# Substitutions in an antibody Fv designed against a PRD domain-containing protein

The target was a PRD domain-containing protein from Lactobacillaceae, with the sequence: MVGKLPINSKYRSAIKKLTSIVTYQLAIDIDRESLDYNRFVTHLKFFWQYMMYNNEKQSIGDLSNDMLAIIKGKKVAAYECALKIKTFIHQTYNYDLSNEDLLYMTIHIARITENTGRQHDEV

The starting binder was an antibody Fv with the sequence: VH: EVQLVESGGGLVRPGRSLRLSCTVSGFTSRKGRMSWVRQAPGKGLEWISFITNIRGEVTKEYAASVKGRFTISRDDSKNIAYLQMNSLKTEDTAVYYCTRTPYDPDDDGQPRYFRVWGQGTTVTVSS VL: DIQMTQSPSSLSASVGDRVTITCRTSQDIDDELAWYQQKPGKAPKLLIFDAIILQTGVPSRFSGSGSGTVFTLTISSLQPEDFAAYYCQQGYSNTYTFGQGTRLEIK

Predicted complex (target, then binder):
Amino acid sequence: MVGKLPINSKYRSAIKKLTSIVTYQLAIDIDRESLDYNRFVTHLKFFWQYMMYNNEKQSIGDLSNDMLAIIKGKKVAAYECALKIKTFIHQTYNYDLSNEDLLYMTIHIARITENTGRQHDEV
Amino acid sequence: EVQLVESGGGLVRPGRSLRLSCTVSGFTSRKGRMSWVRQAPGKGLEWISFITNIRGEVTKEYAASVKGRFTISRDDSKNIAYLQMNSLKTEDTAVYYCTRTPYDPDDDGQPRYFRVWGQGTTVTVSS
Amino acid sequence: DIQMTQSPSSLSASVGDRVTITCRTSQDIDDELAWYQQKPGKAPKLLIFDAIILQTGVPSRFSGSGSGTVFTLTISSLQPEDFAAYYCQQGYSNTYTFGQGTRLEIK
């Protein structure tokens, strides 16, 4: 288990970059204790591992395309933010997000922004 | 939509004091980072100060040009940031912008860039 | 403090031109640079953060590049509404600094 620091460093830096894209694009605060934030970060962790260590992932195919077409019309701001993440990841890691990746990114970003009635400041 | 409104600008004599306020409206947390940036007539942008407040840990920083004379603060209960300006000089004449950076727990709590801007309030220091 | 030097200080160009503004820093700031646009009588507007990331609502003709000590803002096909002042700003040090600005005038 020795020598895992370089991977953890890159992972933490990547998470910071991705969450800052969300906060700046949408001008929203992220609540550390939010369930939606923690689910988003968990999703990013699995996505990072998938991107870095396993580029061969079976797609759910046309179903994800159909679902994405629906969600991008309903969650325009979140979808546009996910597109910025797609561009950043392509430029930085030479990896193209699939429509399935975009779908899940869009859903998670939308959930973070829609947790608007439960702003809780930590004391 | 987050909106910022500055107030408290005006004409003031050198050596006197003035307090600027910045009211934050829209759906936001109390953990956003607040900053002040000024622009003297016909000049560029100059960052003045920021304040962060996370779990009672407050960090404040100041530009050298105002350190010791200006104090940034915030009232989290009212969602207002303040800039107390003491010992004002003619070179403090400027439009003062309030800015806000969204809070991100994966950042170290300091602003890096200025995402949301008010329209500014003018401070004129002259005899 | 980190010194930020923009070039040119002013620039005249025609609609449709490709325009490049350069920002040089006194030390390596990795990619922690932002670009702002300011029109007369208005507050500044964030265009680009972390050197390359285009803010929502900013037209795709704007782009940023660079890392370390040299950064560029490019407008690929100048439009009349791009007449403004442009500022770079480093977010690396907690004593933030701006470049002196570049005034873009349409010929």

The site centred on a target helix running through Lys16, Thr19, Tyr24 and Gln25, and on the following loop, which carries Ala27, Asp29 and Arg32. Heavy-chain CDR-H3 lay across both, while light-chain CDR-L2 and the adjoining framework met the helix and reached toward target Lys84 and Phe88. Residues are numbered sequentially along each chain, without an antibody numbering scheme.

However plausible they seem, the structures and binding effects described here were predicted, and none was measured. Each mutant was made from and compared with the running best, initially the starting design.

## 1. Heavy-chain T28D and light-chain F49W

Heavy-chain T28D with light-chain F49W was predicted to be strongly unfavorable for binding. Heavy-chain Thr28, in CDR-H1, had only grazed target Asp29 and Gln119, whereas light-chain Phe49, in the framework, had rested against target Ile21 and Tyr24. The mutant could not be placed reliably on the target. Repulsion from Asp29 and crowding by the larger indole were both possible causes. Neither substitution was kept.

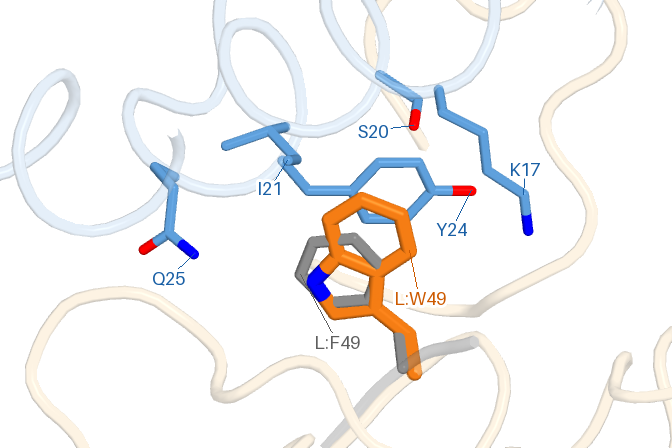
Light-chain F49W, overlaid on the earlier design's pose, with the old side chain in gray, the new one in orange, and target residues including Ile21 and Tyr24 in blue. Throughout, dashed lines are the polar contacts of just the one model drawn; the discussion ignores those that don't recur across predictions.

## 2. Light-chain F49M and Q55H

The binder bearing light-chain F49M and Q55H was predicted to hold the target far less well than the running best. It gave up the aromatic ring against target Ile21 and Tyr24, along with a CDR-L2 glutamine that had hydrogen-bonded to the Tyr24 backbone and packed against target Gln25. No dependable complex emerged to show which loss mattered, and the starting design stood.

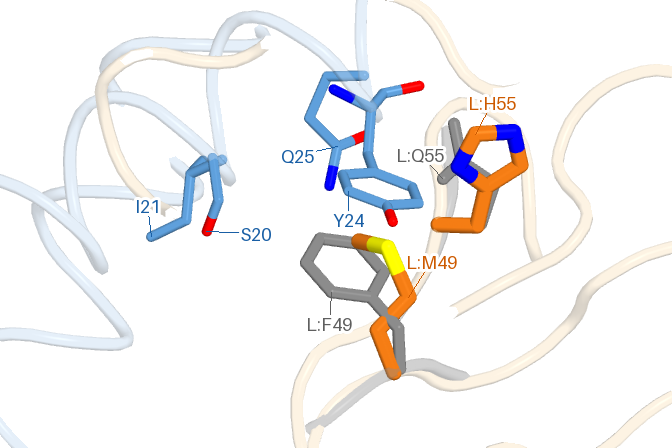
Light-chain F49M and Q55H, overlaid on the earlier design's pose, beside target Ser20, Ile21, Tyr24 and Gln25.

## 3. Light-chain Q55L

Against the target, the light-chain Q55L variant performed better than the running best in the prediction. The glutamine's hydrogen bond to the backbone of target Tyr24 disappeared, but leucine packed against both Tyr24 and Gln25. A compact nonpolar side chain may have suited this spot because it provided contact without the cost of stripping water from an amide. This mutant became the running best.

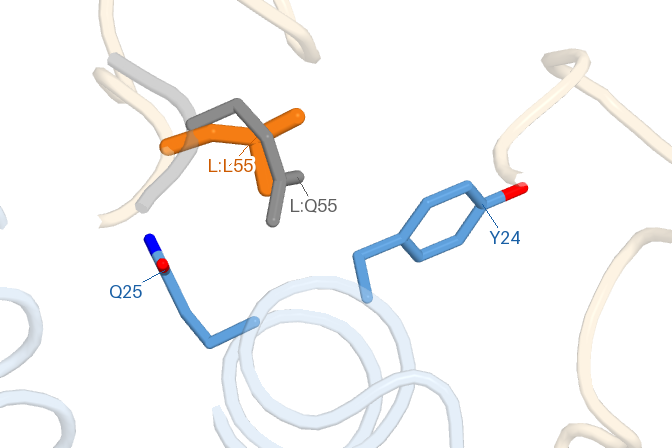
Light-chain Q55L beside target Tyr24 and Gln25.

## 4. Light-chain T56H

When light-chain T56H was set against the running best, its computed binding was essentially indistinguishable. Histidine preserved this CDR-L2 position's backbone hydrogen bond to target Gln25 and its packing against target Glu80, while the side-chain hydrogen bond moved from Gln25 to Glu80, apparently an even trade. Elsewhere, heavy-chain Lys31 lost a salt bridge to target Asp31, and heavy-chain Arg112 no longer lay near the like-charged target Lys17. Threonine was retained.

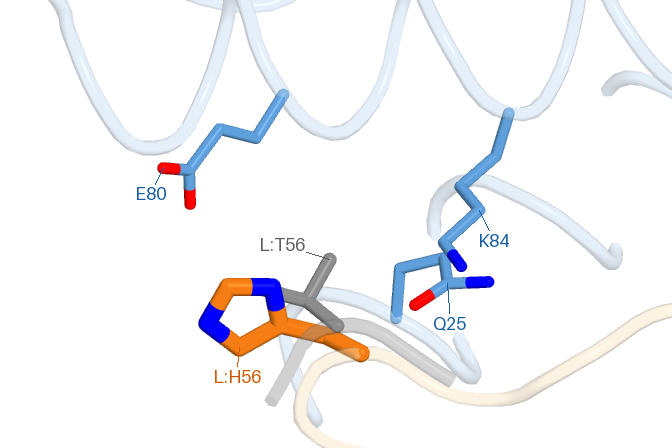
Light-chain T56H with target Gln25, Glu80 and Lys84.

## 5. Heavy-chain R115K

Heavy-chain R115K was modelled as highly unfavorable for binding. The CDR-H3 arginine had hydrogen-bonded to the backbones of target Tyr24 and Gln25 at the end of the helix. Lysine kept the charge, the Tyr24 bond and the packing against Tyr24 and Ala27, but lost the Gln25 bond, suggesting that the broad guanidinium group was needed to span neighbouring carbonyls. The heavy-chain Lys31 salt bridge also vanished, although mutant 4 had tolerated that loss. Arginine stayed.

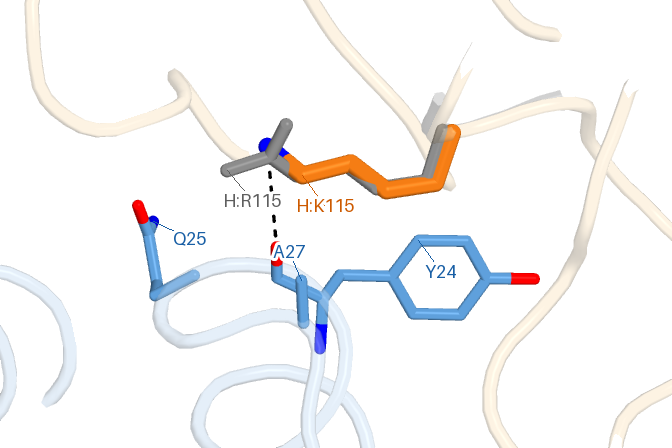
Heavy-chain R115K with target Tyr24, Gln25 and Ala27.

## 6. Light-chain L55F

The binder bearing light-chain L55F was expected to stick to the target far worse than the running best. Leucine had touched both target Tyr24 and Gln25, whereas phenylalanine touched only Tyr24. Light-chain Phe49 now met Gln25, and heavy-chain Pro102 lost contact with target Ala27. These shifts suggested that the ring was too bulky to fit without disturbing its neighbours, and leucine was kept.

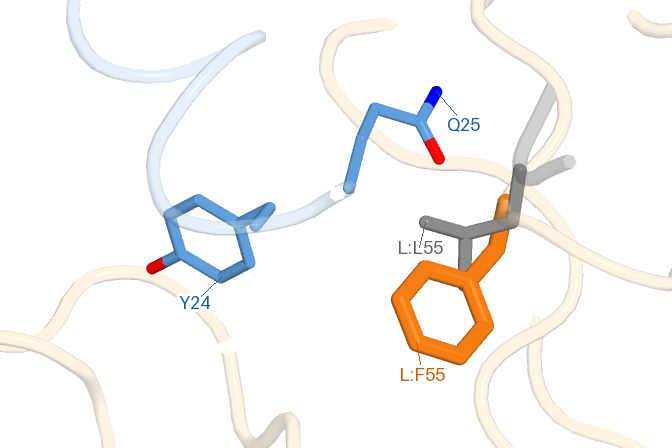
Light-chain L55F beside target Tyr24 and Gln25.

## 7. Light-chain F49I and T56Y

In predicted binding, the variant with light-chain F49I and T56Y performed worse than the running best. Isoleucine still packed against target Tyr24 but no longer reached Ile21. The new tyrosine kept the backbone bond to target Gln25 and the contact with Glu80, but did not replace threonine's side-chain hydrogen bond. Either loss could have contributed, and the pair was discarded.

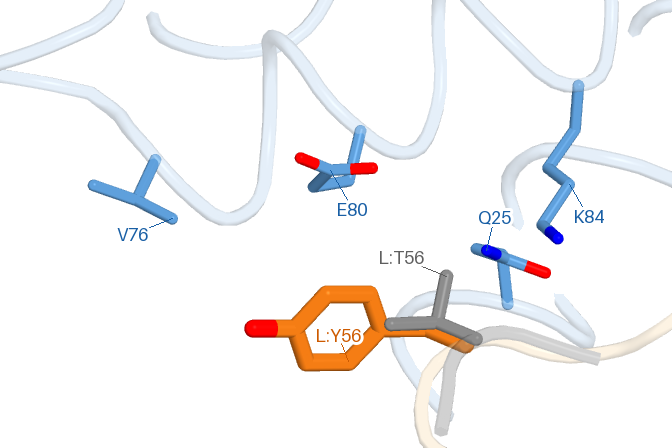
Light-chain T56Y with target Gln25, Val76, Glu80 and Lys84.

## 8. Heavy-chain P102V and light-chain L54W

Compared with the running best, the mutant carrying heavy-chain P102V and light-chain L54W had greatly inferior computed binding. In CDR-H3, valine added target Tyr24 and Ile28 to proline's contacts with Thr23 and Ala27. In CDR-L2, tryptophan reached target Thr87 and kept the backbone bond to Lys84, but lost that to Gln25. Heavy-chain Thr101 and light-chain Ile52 also parted from target Tyr24 and Gln91, respectively. The added packing may have come at the expense of either loop's shape, and neither substitution was carried forward.

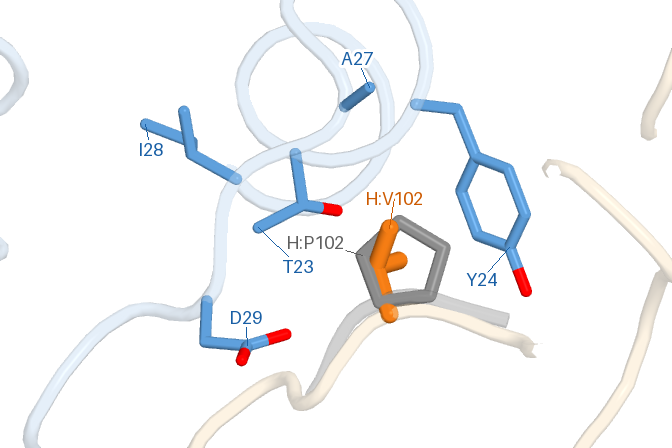
Heavy-chain P102V among target Thr23, Tyr24, Ala27 and Ile28.

## 9. Light-chain L55Y

Light-chain L55Y was predicted to be very unfavorable for binding. Leucine had fitted against target Tyr24 and Gln25, but the tyrosine mutant gave no trustworthy binding geometry from which to read new contacts. Taken with the phenylalanine result, this suggested too little room for a large aromatic side chain. Leucine again remained.

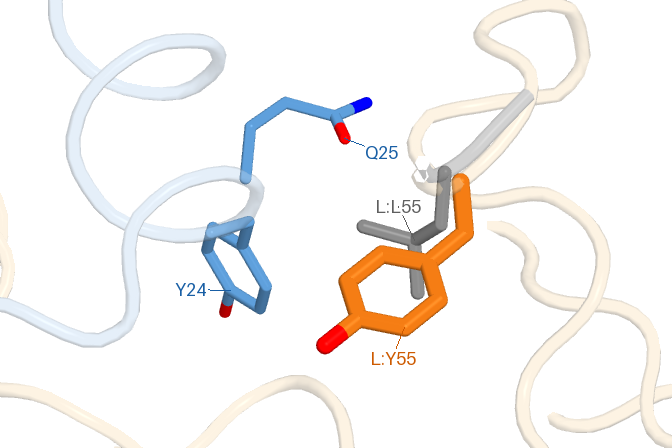
Light-chain L55Y with target Tyr24 and Gln25.

## 10. Heavy-chain R115Q and light-chain L55Q

The binder bearing heavy-chain R115Q and light-chain L55Q was modelled as gripping the target far less well than the running best. Like lysine, the heavy-chain glutamine bonded to the backbone of target Tyr24 but not Gln25. The light-chain reversion exchanged leucine's packing for the original hydrogen bond, undoing an earlier gain. Light-chain Thr56 acquired a bond to the Gln25 backbone, but heavy-chain Thr101 and Pro102 lost some packing, and light-chain Asp50 lost its salt bridge to target Lys17. Both substitutions probably contributed, and both were dropped.

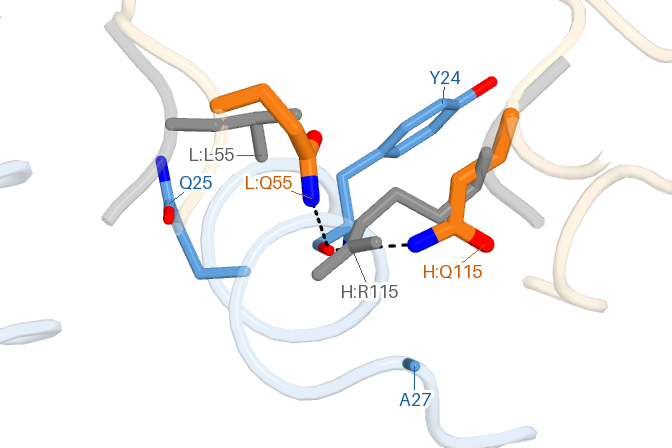
Heavy-chain R115Q and light-chain L55Q around target Tyr24, Gln25 and Ala27.

## 11. Heavy-chain D104N and light-chain I52T

The variant with heavy-chain D104N and light-chain I52T outperformed the running best in predicted binding. Heavy-chain Asp104, in CDR-H3, had been hydrogen-bonded to the helix in the starting model, but only brushed target Lys16, Thr19 and Ser20 in the running best. Asparagine hydrogen-bonded to Thr19 and Ser20 and packed against Thr19 and Thr23, while heavy-chain Asp106 also engaged Thr19. An amide, which both donates and accepts hydrogen bonds, plausibly suited this hydroxyl-rich surface.

Light-chain Thr52, in CDR-L2, made no persistent contact where isoleucine had touched target Phe88 and Gln91. Heavy-chain Lys31 and Arg112 changed as in mutant 4. The contacts pointed toward the asparagine, but neither substitution was tested alone. Both were carried into the new running best.

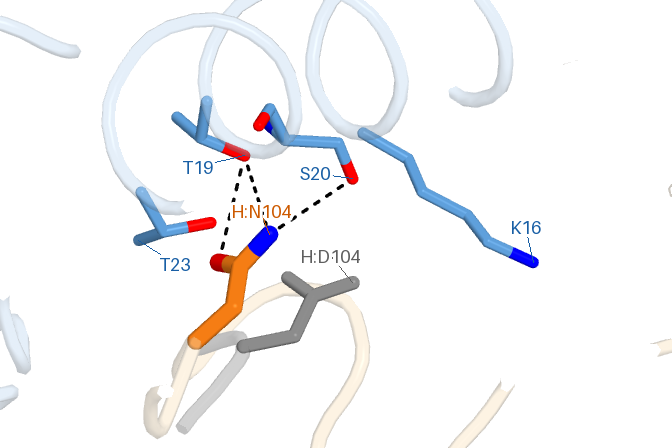
Heavy-chain D104N with target Lys16, Thr19, Ser20 and Thr23.

## 12. Heavy-chain P102V and R115Q

Set against the running best, the mutant with heavy-chain P102V and R115Q showed far inferior modelled binding. Valine kept proline's contacts with target Thr23, Ala27 and Ile28 and added Tyr24, while glutamine again lacked arginine's bond to the target Gln25 backbone. That missing bond was common to every replacement of this arginine and was a likely cause, although removing the rigid proline may also have cost something. The running best was unchanged.

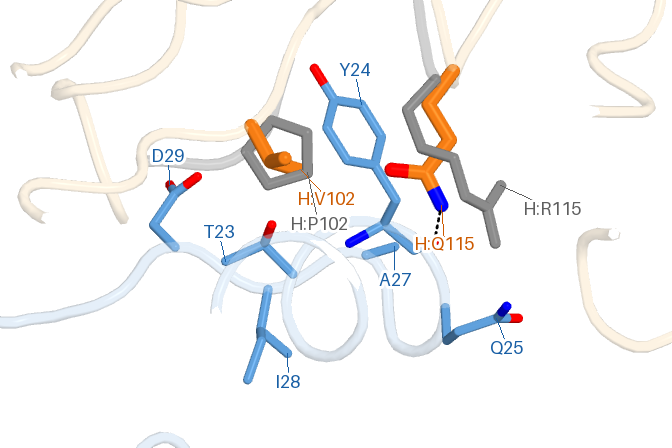
Heavy-chain P102V and R115Q with target Thr23, Tyr24, Gln25, Ala27 and Ile28.

## 13. Heavy-chain N104L

Heavy-chain N104L was computed to be unfavorable for binding. Leucine lay against target Lys16, Thr19 and Ser20 but could not reproduce asparagine's hydrogen bonds, and heavy-chain Asp106 lost its own bonds to target Thr19 and Tyr37. New contacts from heavy-chain Pro111 and light-chain Leu46 to target Tyr24 evidently did not compensate. This patch appeared to reward polar bonding over hydrophobic cover, and asparagine was retained.

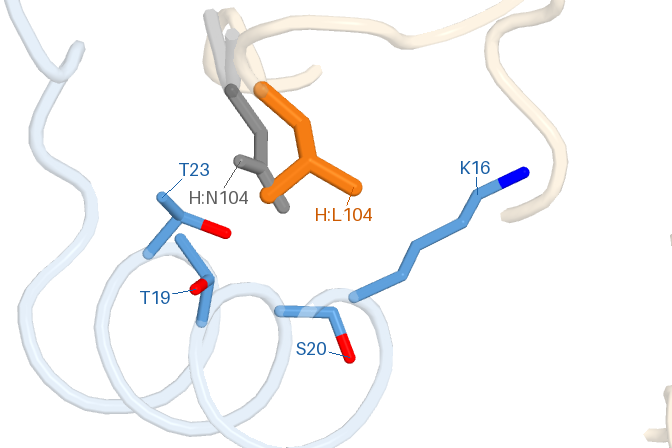
Heavy-chain N104L with target Lys16, Thr19, Ser20 and Thr23.

## 14. Light-chain D50N

The binder bearing light-chain D50N was predicted to stick to the target about as well as the running best. The CDR-L2 aspartate had formed a salt bridge with target Lys17, which asparagine scarcely reached. Among other rearrangements, target Lys16 switched its salt bridge from heavy-chain Asp107 to light-chain Glu32, and heavy-chain Pro102 and light-chain Leu55 gained packing against target Tyr24. Either the Lys17 bridge was worth little or these shifts offset its loss. The substitution was not adopted.

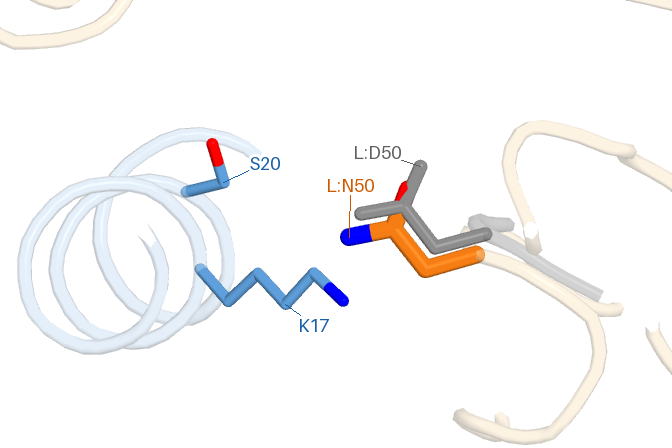
Light-chain D50N beside target Lys17 and Ser20.

## 15. Heavy-chain D108E and Y113F

Against the target, the variant with heavy-chain D108E and Y113F was predicted to perform on par with the running best. Both CDR-H3 substitutions preserved their contacts: glutamate kept the salt bridge to target Arg32, and phenylalanine kept the packing and backbone hydrogen bond to target Tyr24, suggesting that the hydroxyl was dispensable. Heavy-chain Arg112 gained a backbone bond to Tyr24, while light-chain Phe49 lost contact with target Ser20. Neither substitution was kept.

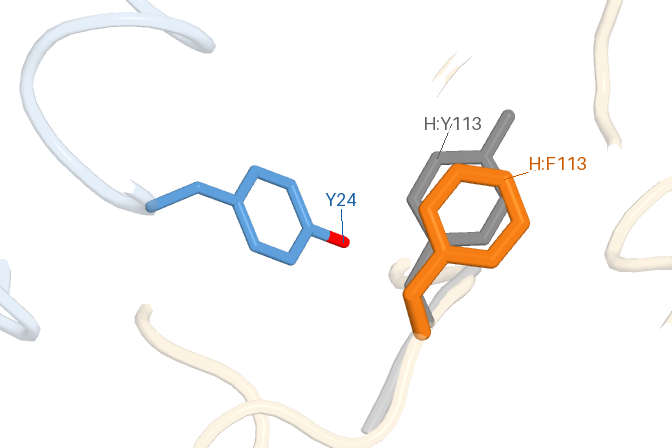
Heavy-chain Y113F beside target Tyr24.

## The resulting design and the preferences of the site

The best design overall was mutant 11, which carried light-chain Q55L and I52T with heavy-chain D104N. It was predicted to bind far better than the starting design, and its interface was modelled with confidence.

Its sequence was: VH: EVQLVESGGGLVRPGRSLRLSCTVSGFTSRKGRMSWVRQAPGKGLEWISFITNIRGEVTKEYAASVKGRFTISRDDSKNIAYLQMNSLKTEDTAVYYCTRTPYNPDDDGQPRYFRVWGQGTTVTVSS VL: DIQMTQSPSSLSASVGDRVTITCRTSQDIDDELAWYQQKPGKAPKLLIFDATILLTGVPSRFSGSGSGTVFTLTISSLQPEDFAAYYCQQGYSNTYTFGQGTRLEIK

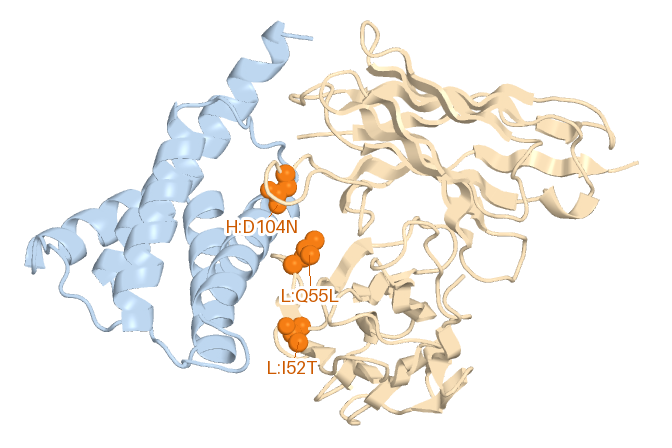
The whole final complex, with the target in pale blue, the binder in pale orange and the side chains that differ from the start as orange spheres.

The predictions favored a close fit around target Tyr24 and Gln25. The clearest preferences were for arginine at heavy-chain position 115, bridging the backbones of both residues, and for a compact aliphatic leucine at light-chain position 55. At heavy-chain position 104, they favored asparagine, able to hydrogen-bond to target Thr19 and Ser20, over leucine. Light-chain Phe49 and Leu54 and heavy-chain Pro102 also seemed worth preserving, although they were changed only in paired substitutions. Heavy-chain Ser29, Arg100 and Tyr103 held target Asp29 in both the starting and final models but were never varied.

There was more latitude at light-chain positions 50 and 56, which accepted asparagine and histidine respectively, and at heavy-chain positions 108 and 113, which together accepted conservative replacements. The predictions argued against large aromatics at light-chain position 55, against treating lysine or glutamine as a stand-in for heavy-chain Arg115, and against giving up hydrogen bonds to the target helix in exchange for bulk.